The target is an esterase from Cellulomonas bogoriensis.

Target sequence: MARLVYVDSGPLPNGMAQADFEGPDARAANQDLVRAHGDGWRLPPPPWATLAAEVPEVDDATVAALVEGSQPQPWLSATQPVALTDAWTRLPRTGVLCSFSLDQLQQMAPHAPAFAHMVDGDWTYVELPTWHWPMLSRPGALAAVLDQVSRETVAPVG

Starting minibinder sequence: GVKFFPDVKMRAAIEVKLGDDVYRIYVGVDKKGKRTVYIVSPDGRVERFEADPKDRTLEAKTPDGRVFVIFFLPPFFVVIPKQ

Predicted structure:
């Protein structure tokens, strides 16, 4: 049986876009960046050095590679509202929680719509404490978690 | 321009409306890497709060009695008024 694995993420409510995750002020600030520095259609890369400053697991070489290699992304890819059927609700789901704990998720979900679908139903959680990008900060640990989750999937008959 | 927070790299600002009251919450990091939160109340008062980088949550009480819970989801944050 297949399962869905969300790494520091989850299904958004229908009508919400990724650009809405941090709220309307953050979306408006990103729209300003697209206009001022993205030729009206591209969101510049995150300011990696600034974001990584409080995450000691992300070394200077990784930050330098991100700054050199990151490219702007099409803004429209982040502003398209989610329009899901209910098919995802019928699959078992694993949440790999990195920038927040299960306790924090449970406190936020009643009040912050972006987290509303990450609770209730057929969820299993694995905490992997770090930041929003565990593949950059704890790649070996992330790989081990994903390997464990895949081994727990029932093999298909046949 | 604005010099409310001269030694802090501001990362984000959010507006929280509680009835007719509007609070602005600014989250950043000071020169020593300490998380710094400024809350501007409707009357213009500015309160400063600090959290260690390892802390995941900060409870901030303003002089007018409001309580805000700031969840740190590095590099993001979520602000919830306490009920």
């Amino acid at each position: 049986m297949a399962r869905l694995v969300y790494v520091d993420s989850g299904p958004l409510p229908n009508g919400m876009a990724q650009a809405d995750f941090e709220g309307p002020d953050a979306r408006a600030a990103n729209q300003d960046l697209v206009r001022a520095h993205g030729d009206g259609w591209r969101l510049p890369p995150p300011p990696w050095a600034t974001l990584a400053a409080e995450v000691p697991e992300v070394d200077d070489a990784t930050v330098a590679a991100l700054v050199e290699g990151s490219q702007p992304q099409p803004w429209l890819s982040a502003t398209q509202p989610v329009a899901l059927t209910d098919a995802w609700t019928r699959l078992p789901r694993t949440g790999v929680l990195c920038s927040f704990s299960l306790d924090q998720l449970q406190q936020m979900a009643p009040h912050a719509p972006a987290f509303a679908h990450m609770v209730d139903g057929d969820w299993t959680y694995v905490e992997l404490p770090t930041w929003h990008w565990p593949m950059l900060s704890r790649p070996g640990a992330l790989a081990a978690v994903l390997d464990q989750v895949s081994r727990e999937t029932v093999a298909p008959v046949g | 321009g604005v010099k409310f927070f001269p030694d802090v790299k501001m990362r984000a600002a959010i507006e929280v409306k509680l009835g007719d009251d509007v609070y602005r919450i600014y989250v950043g990091v000071d020169k020593k890497g300490k998380r710094t939160v400024y809350i501007v109340s409707p009357d213009g008062r500015v309160e400063r709060f600090e959290a260690d980088p390892k802390d995941r949550t900060l409870e901030a009480k303003t002089p007018d009695g409001r309580v805000f819970v700031i969840f740190f989801l590095p590099p993001f944050f979520v602000v919830i008024p306490k009920q």

All structures and binding outcomes described here are computed predictions, not measurements.

## Variant 1

For the binder substitutions Arg35 to Tyr, Arg56 to Tyr, Phe72 to Val and Leu73 to Tyr, the predicted effect on binding is strongly unfavorable. In the starting design, our first template, Leu73 nestles among target Ser99, Phe100, Met108 and Phe115, while binder Arg56 hydrogen-bonds to target Ser99 and Gln104. The variant cannot be placed reliably. Tyrosine may be too large for the leucine's niche, but the other changes could contribute.

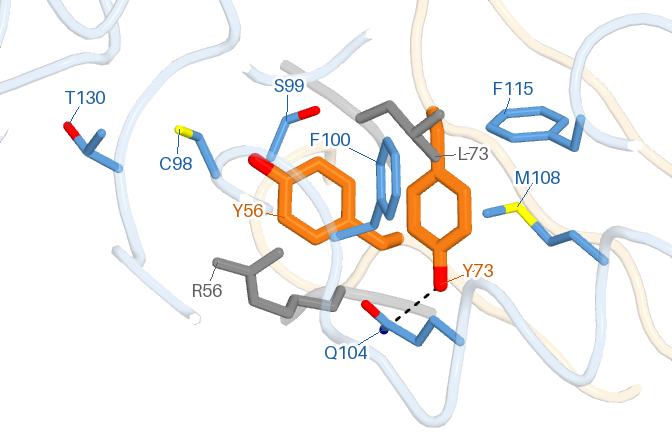
Leu73 to Tyr and Arg56 to Tyr, with old side chains gray, new ones orange, and target residues including Ser99, Phe100 and Gln104 blue. Each close-up shows one of several predicted models, with close polar atoms joined by dashes; a bond that most other predictions lack is treated as absent in the text.

## Variant 2

Lys82 to Leu registers as probably neutral for predicted affinity. Neither side chain holds a steady contact with the target from this loop position, and the template is unchanged.

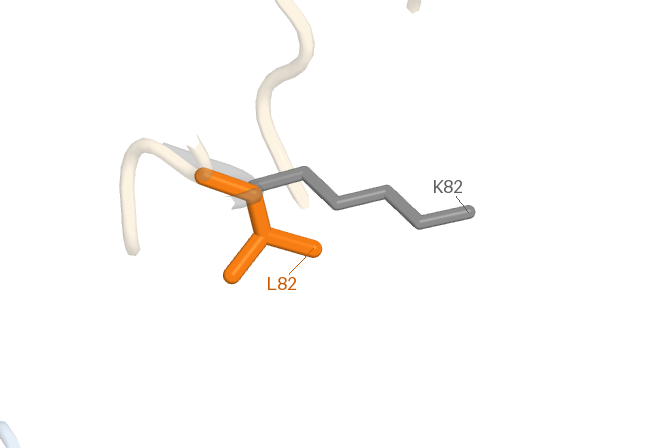
Lys82 to Leu, with no target residue near enough to draw.

## Variant 3

Here Phe76 to Lys with Val78 to Met lowers predicted binding. The Phe76 ring lies against target Phe21, Glu22, His132 and Trp133; lysine keeps only Glu22, forming a salt bridge. Methionine at binder position 78 retains target Phe115 but trades Met108 for Ala112, and binder Leu73 loses target Phe115. A salt bridge seems poor compensation for aromatic packing, though the methionine may share the blame.

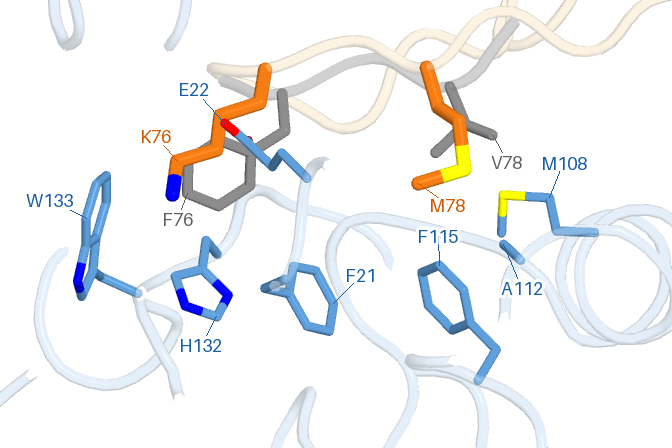
Phe76 to Lys and Val78 to Met, with target Phe21, Glu22, Met108 and Phe115.

## Variant 4

After Glu15 to Gln, Arg35 to Phe, Phe71 to Val and Leu73 to Glu, the binder is expected to bind far more loosely. Template residues Phe71 and Leu73 both cover target Met108, and no trustworthy arrangement emerges for the variant. Shrinking one and charging the other plausibly spoils this hydrophobic patch, since burying a carboxylate is costly.

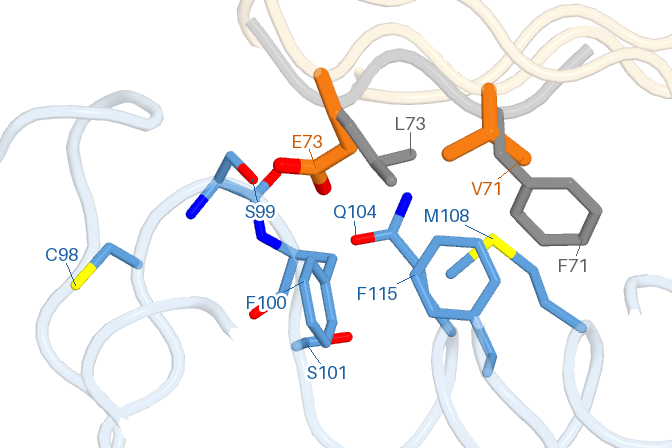
Leu73 to Glu and Phe71 to Val, laid onto the earlier design's pose, with target Phe100, Gln104, Met108 and Phe115.

## Variant 5

Once Phe72 to Tyr and Val78 to Ile are made, binding is expected to increase greatly over the template. Phe72 only grazes target Ser99 and Gln104, whereas tyrosine, with its added hydroxyl, hydrogen-bonds to target Glu54. Binder Ile78 meets target Met108 and Phe115 as valine does, perhaps filling the space better with its extra carbon. Binder Arg56 loses its packing against target Gln104. Either substitution could drive the gain, and both enter the new template.

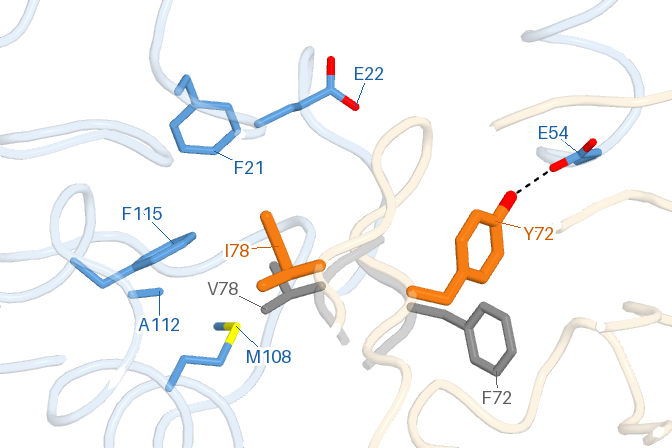
Val78 to Ile and Phe72 to Tyr, with target Glu54, Met108 and Phe115.

## Variant 6

The computed effect of Arg11 to Gln, Ala51 to Met, Asp55 to Ser and Lys82 to Leu is favorable. At binder position 11, a salt bridge to target Glu54 becomes a hydrogen bond, and binder Arg35 takes over the charge pairing. Ser55 gains a backbone hydrogen bond to target Gln104, and Leu82 now rests on target His111, although the same substitution was neutral alone on the earlier template. Binder position 51 makes no lasting contact either way.

Hydrogen bonds from binder Glu15 to target Asp25 and from binder Arg56 to target Thr130 disappear. The credit cannot be divided, and all four substitutions are carried forward.

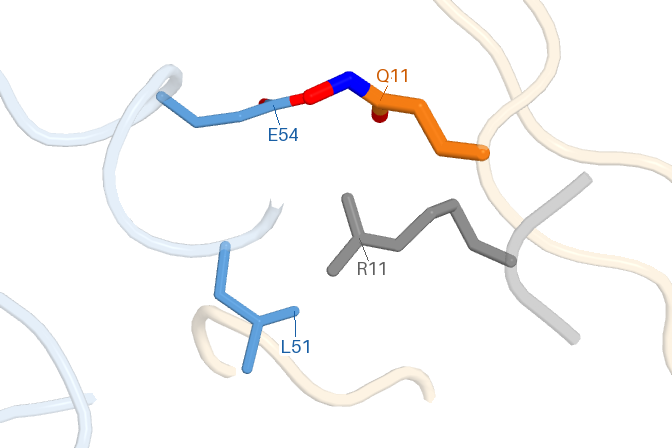
Arg11 to Gln, with target Leu51 and Glu54.

## Variant 7

Arg35 to Asp with Pro74 to Val points to a large loss of predicted affinity. Aspartate gives up the salt bridge to target Glu54 and may repel it. Valine keeps the proline's contact with target Trp131 and backbone bond to His132, but meets target Ser99 through a backbone bond instead of packing. Binder Leu73 also loses target Ser99, and binder Ile78 loses target Met108 and Phe115, so the rigid proline may help position the flanking strands.

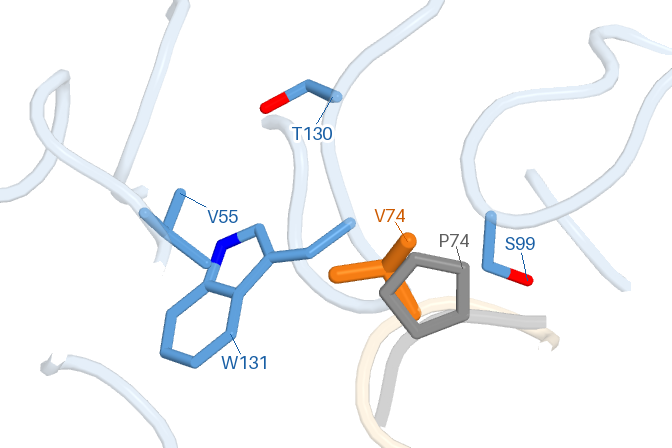
Pro74 to Val, with target Val55, Ser99, Thr130 and Trp131.

## Variant 8

Here Gln11 to Ile, Arg35 to Thr, Arg56 to Ala and Phe71 to Trp sharply lower modelled binding. The set removes side chains that bond to target Glu54 and the Ser99 backbone, and enlarges the ring lying against target Gln104, Gln107 and Met108. With no dependable model of the complex, lost polar contacts and crowding both remain possible causes.

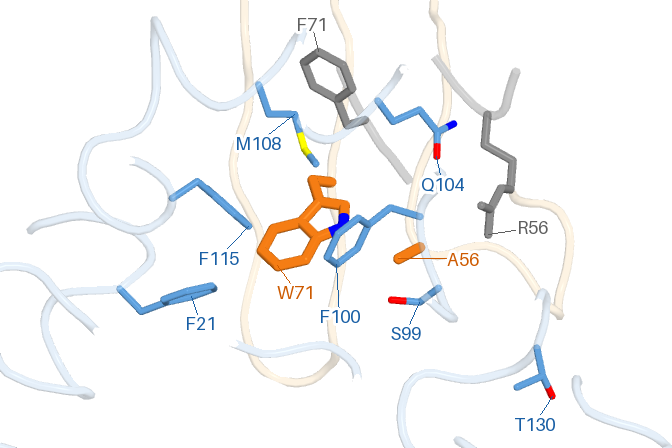
Phe71 to Trp and Arg56 to Ala, with target Ser99, Gln104 and Met108.

## Variant 9

After Phe5 to Pro, the binder is predicted to bind more tightly. Neither residue steadily touches the target, and binder Gln11 actually loses its hydrogen bond to target Glu54, so the contacts do not explain the gain. Proline might stiffen its loop. It joins the template.

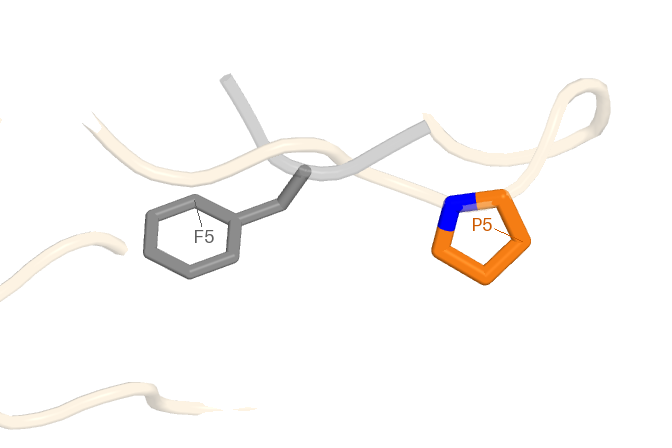
Phe5 to Pro, with the old binder laid onto the new pose and no target residue near enough to draw.

## Variant 10

With Glu15 to Arg and Leu82 to Met, binding is expected to stay level with the template. Arginine turns a marginal contact with target Asp25 into a salt bridge, and methionine leans on target His111 as leucine does. The new charge pair may only repay the cost of shedding water. Neither substitution is kept.

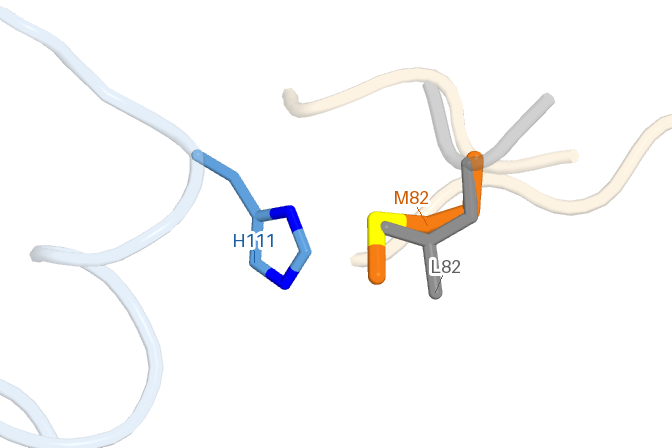
Leu82 to Met, with target His111.

## Variant 11

For Lys9 to Val, Glu15 to Arg, Phe71 to Arg and Phe76 to Leu, the predicted effect is strongly unfavorable. The binder loses the lysine that pairs with target Glu54 and the rings that cover target Met108 and Phe21, and its placement becomes uncertain. Arg15 was tolerated in the previous variant, which makes the other substitutions likelier culprits.

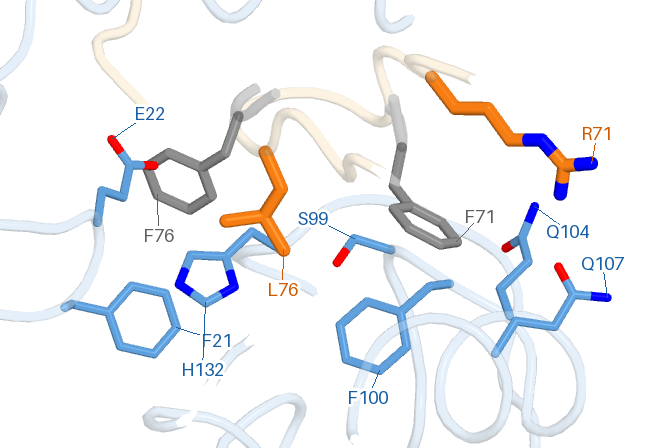
Phe76 to Leu and Phe71 to Arg, with target Phe21, Glu22, Gln104 and Gln107.

## Variant 12

Arg35 to Glu, Tyr72 to Trp, Phe76 to His and Ile80 to Tyr signal a steep drop in predicted affinity. No convincing bound arrangement is found. Judging from the template, Glu35 would face the like charge of target Glu54, histidine would offer target Phe21 a more polar ring, and tyrosine might crowd the spot where binder Ile80 meets target Met108 and His111.

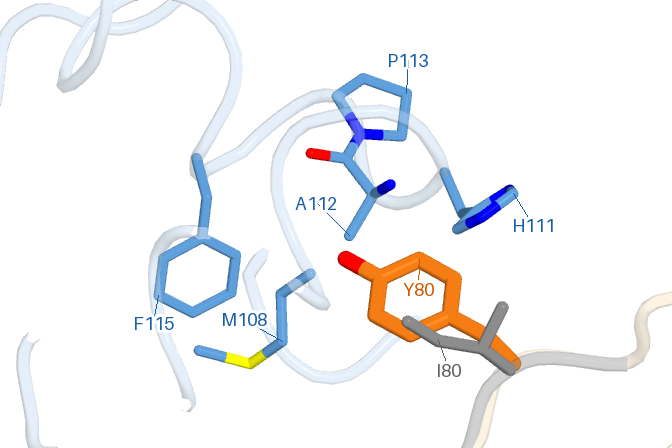
Ile80 to Tyr, laid onto the earlier design's pose, with target Met108, His111 and Phe115.

## Variant 13

Here Phe71 to Lys, Leu73 to Ile, Pro74 to Leu and Phe76 to Asn greatly lower predicted binding. Lys71 and Asn76 merely brush the target where the phenylalanines made broad contact, and Ile73 no longer reaches target Met108 or Phe115. Binder Leu74 keeps the backbone bond to target His132. The binder shifts and picks up contacts with target Asp25 and His111, which apparently cannot replace the lost hydrophobic packing.

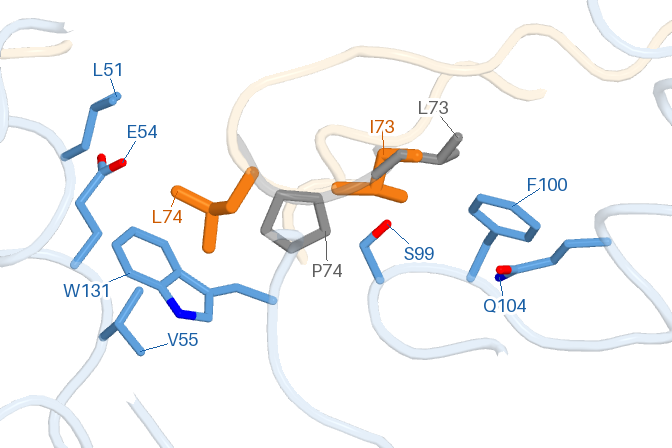
Pro74 to Leu and Leu73 to Ile, with target Glu54, Ser99, Phe100 and Trp131.

## Variant 14

After Phe71 to His and Phe77 to Ile, the binder is expected to bind much more loosely. Histidine only skims target Gln104 and leaves Gln107 and Met108, while isoleucine loses a faint contact with target Glu22. The binder docks differently. Position 71 has more contact to lose, making its smaller, more polar ring the likelier cause.

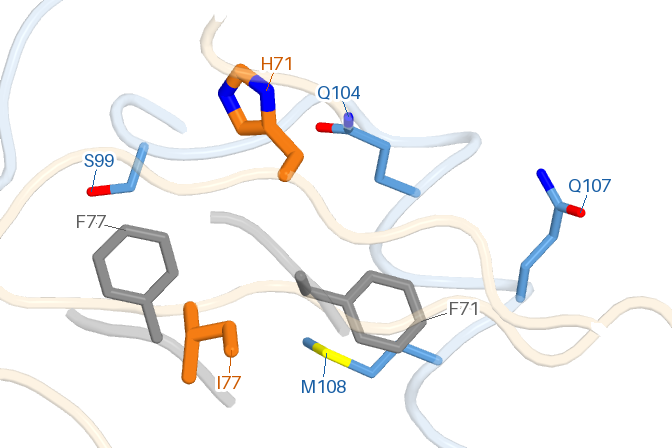
Phe71 to His and Phe77 to Ile, with target Ser99, Gln104, Gln107 and Met108.

## Variant 15

Once Tyr72 to Asn is introduced, binding is expected to fall far below the template's. In this template the tyrosine only grazes target Glu54, Ser99 and Gln104, and asparagine makes no steady contact. Yet binder Ser55, Arg56 and Phe71 all lose their hold on target Gln104, while binder Ile14 and Val16 settle against target Asp25. The ring probably braces neighboring parts of the binder, a role its light target contacts would conceal.

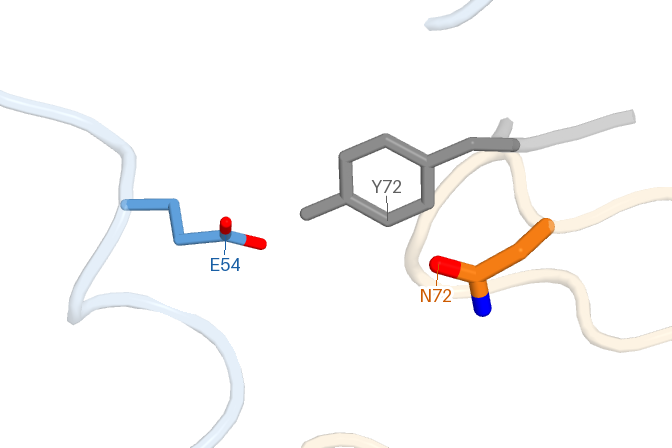
Tyr72 to Asn, with target Glu54.

## Variant 16

The computed effect of Ser55 to Thr is essentially nil. Both residues make a backbone hydrogen bond to target Gln104, which an added methyl group presumably leaves undisturbed. The template keeps serine.

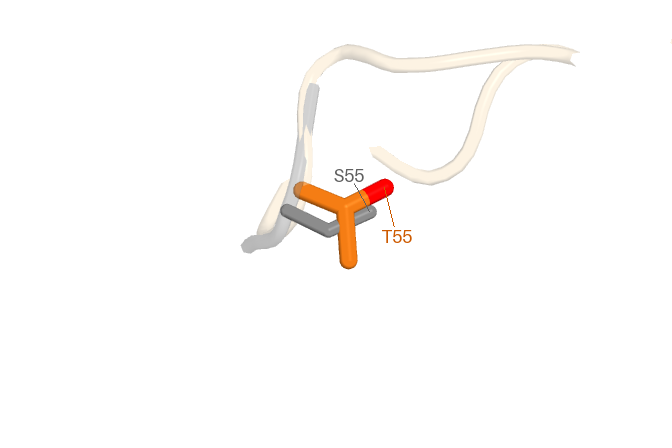
Ser55 to Thr, with no target residue near enough to draw.

## Variant 17

Phe71 to Leu registers as a large loss of predicted affinity. Leucine reaches target Gln104 but not Gln107 or Met108. The binder slides, gaining contacts with target Pro24 and His111, while binder Ser55 and Arg56 lose their bonds to target Gln104 and binder Leu73 leaves target Ser99. This lone substitution suggests that hydrophobicity is not enough, and that this target helix needs the reach and flat face of a phenyl ring.

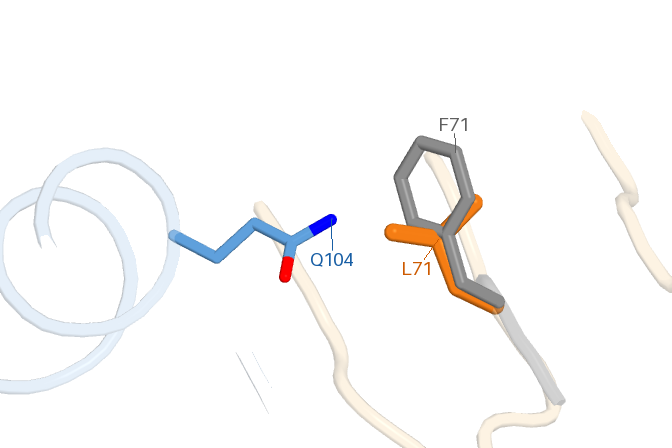
Phe71 to Leu, with the old binder laid onto the new pose, beside target Gln104.

## Variant 18

Here Gln11 to Glu, Glu15 to His, Arg56 to Gly and Tyr72 to Ser sharply lower modelled binding. Binder positions 11 and 15 remain marginal contacts. Gly56 and Ser72 make backbone bonds to target Gln104, but the arginine's bond to target Ser99 is gone. Target Glu54 loses its salt bridge with binder Arg35 and gains a contact with binder Val29. Removing the ring at position 72 is a plausible cause, as in variant 15, though glycine could also loosen its loop.

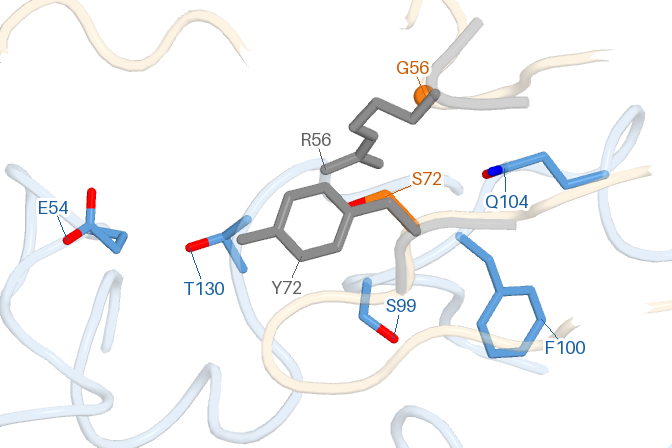
Arg56 to Gly and Tyr72 to Ser, with target Glu54, Ser99 and Gln104.

## What the target wants

The best design is variant 9, predicted to bind far better than the start. It carries Phe5 to Pro, Arg11 to Gln, Ala51 to Met, Asp55 to Ser, Phe72 to Tyr, Val78 to Ile and Lys82 to Leu.

Final sequence: GVKFPPDVKMQAAIEVKLGDDVYRIYVGVDKKGKRTVYIVSPDGRVERFEMDPKSRTLEAKTPDGRVFVIFYLPPFFIVIPLQ

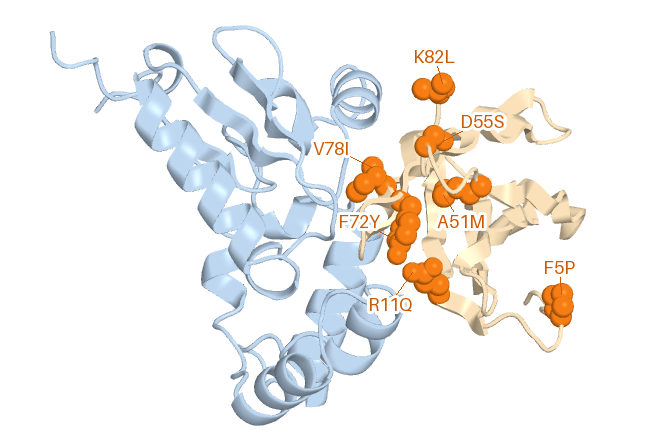
The whole final complex, with the target pale blue, the binder pale orange, and side chains that differ from the start as orange spheres.

The predictions favor a largely hydrophobic hairpin spanning binder positions 71 to 82. Phenylalanine at 71 covers target Gln104, Gln107 and Met108, and tyrosine at 72 appears to brace it; these have the clearest support from single substitutions. The binder's aliphatic Leu73, Ile78, Ile80 and Leu82 spread across target Phe100, Met108, His111 and Phe115. At the turn, binder Pro74, Pro75 and Phe76 suit the aromatic patch of target Phe21, Trp131, His132 and Trp133.

Around that core, the models favor positive side chains at binder positions 9 and 35, facing target Glu54, and hydrogen bonds from binder Ser55, Arg56 and Thr57 to target Gln104. Conservative changes at binder positions 55 and 82 are tolerated, and an added salt bridge to target Asp25 brings no evident gain. The predictions argue against shrinking the binder's rings at 71 and 72. Less certainly, because the substitutions came in groups, they also disfavor polar side chains at 71 or 76, charge or extra bulk at 73, replacing Pro74, and an acid at 35.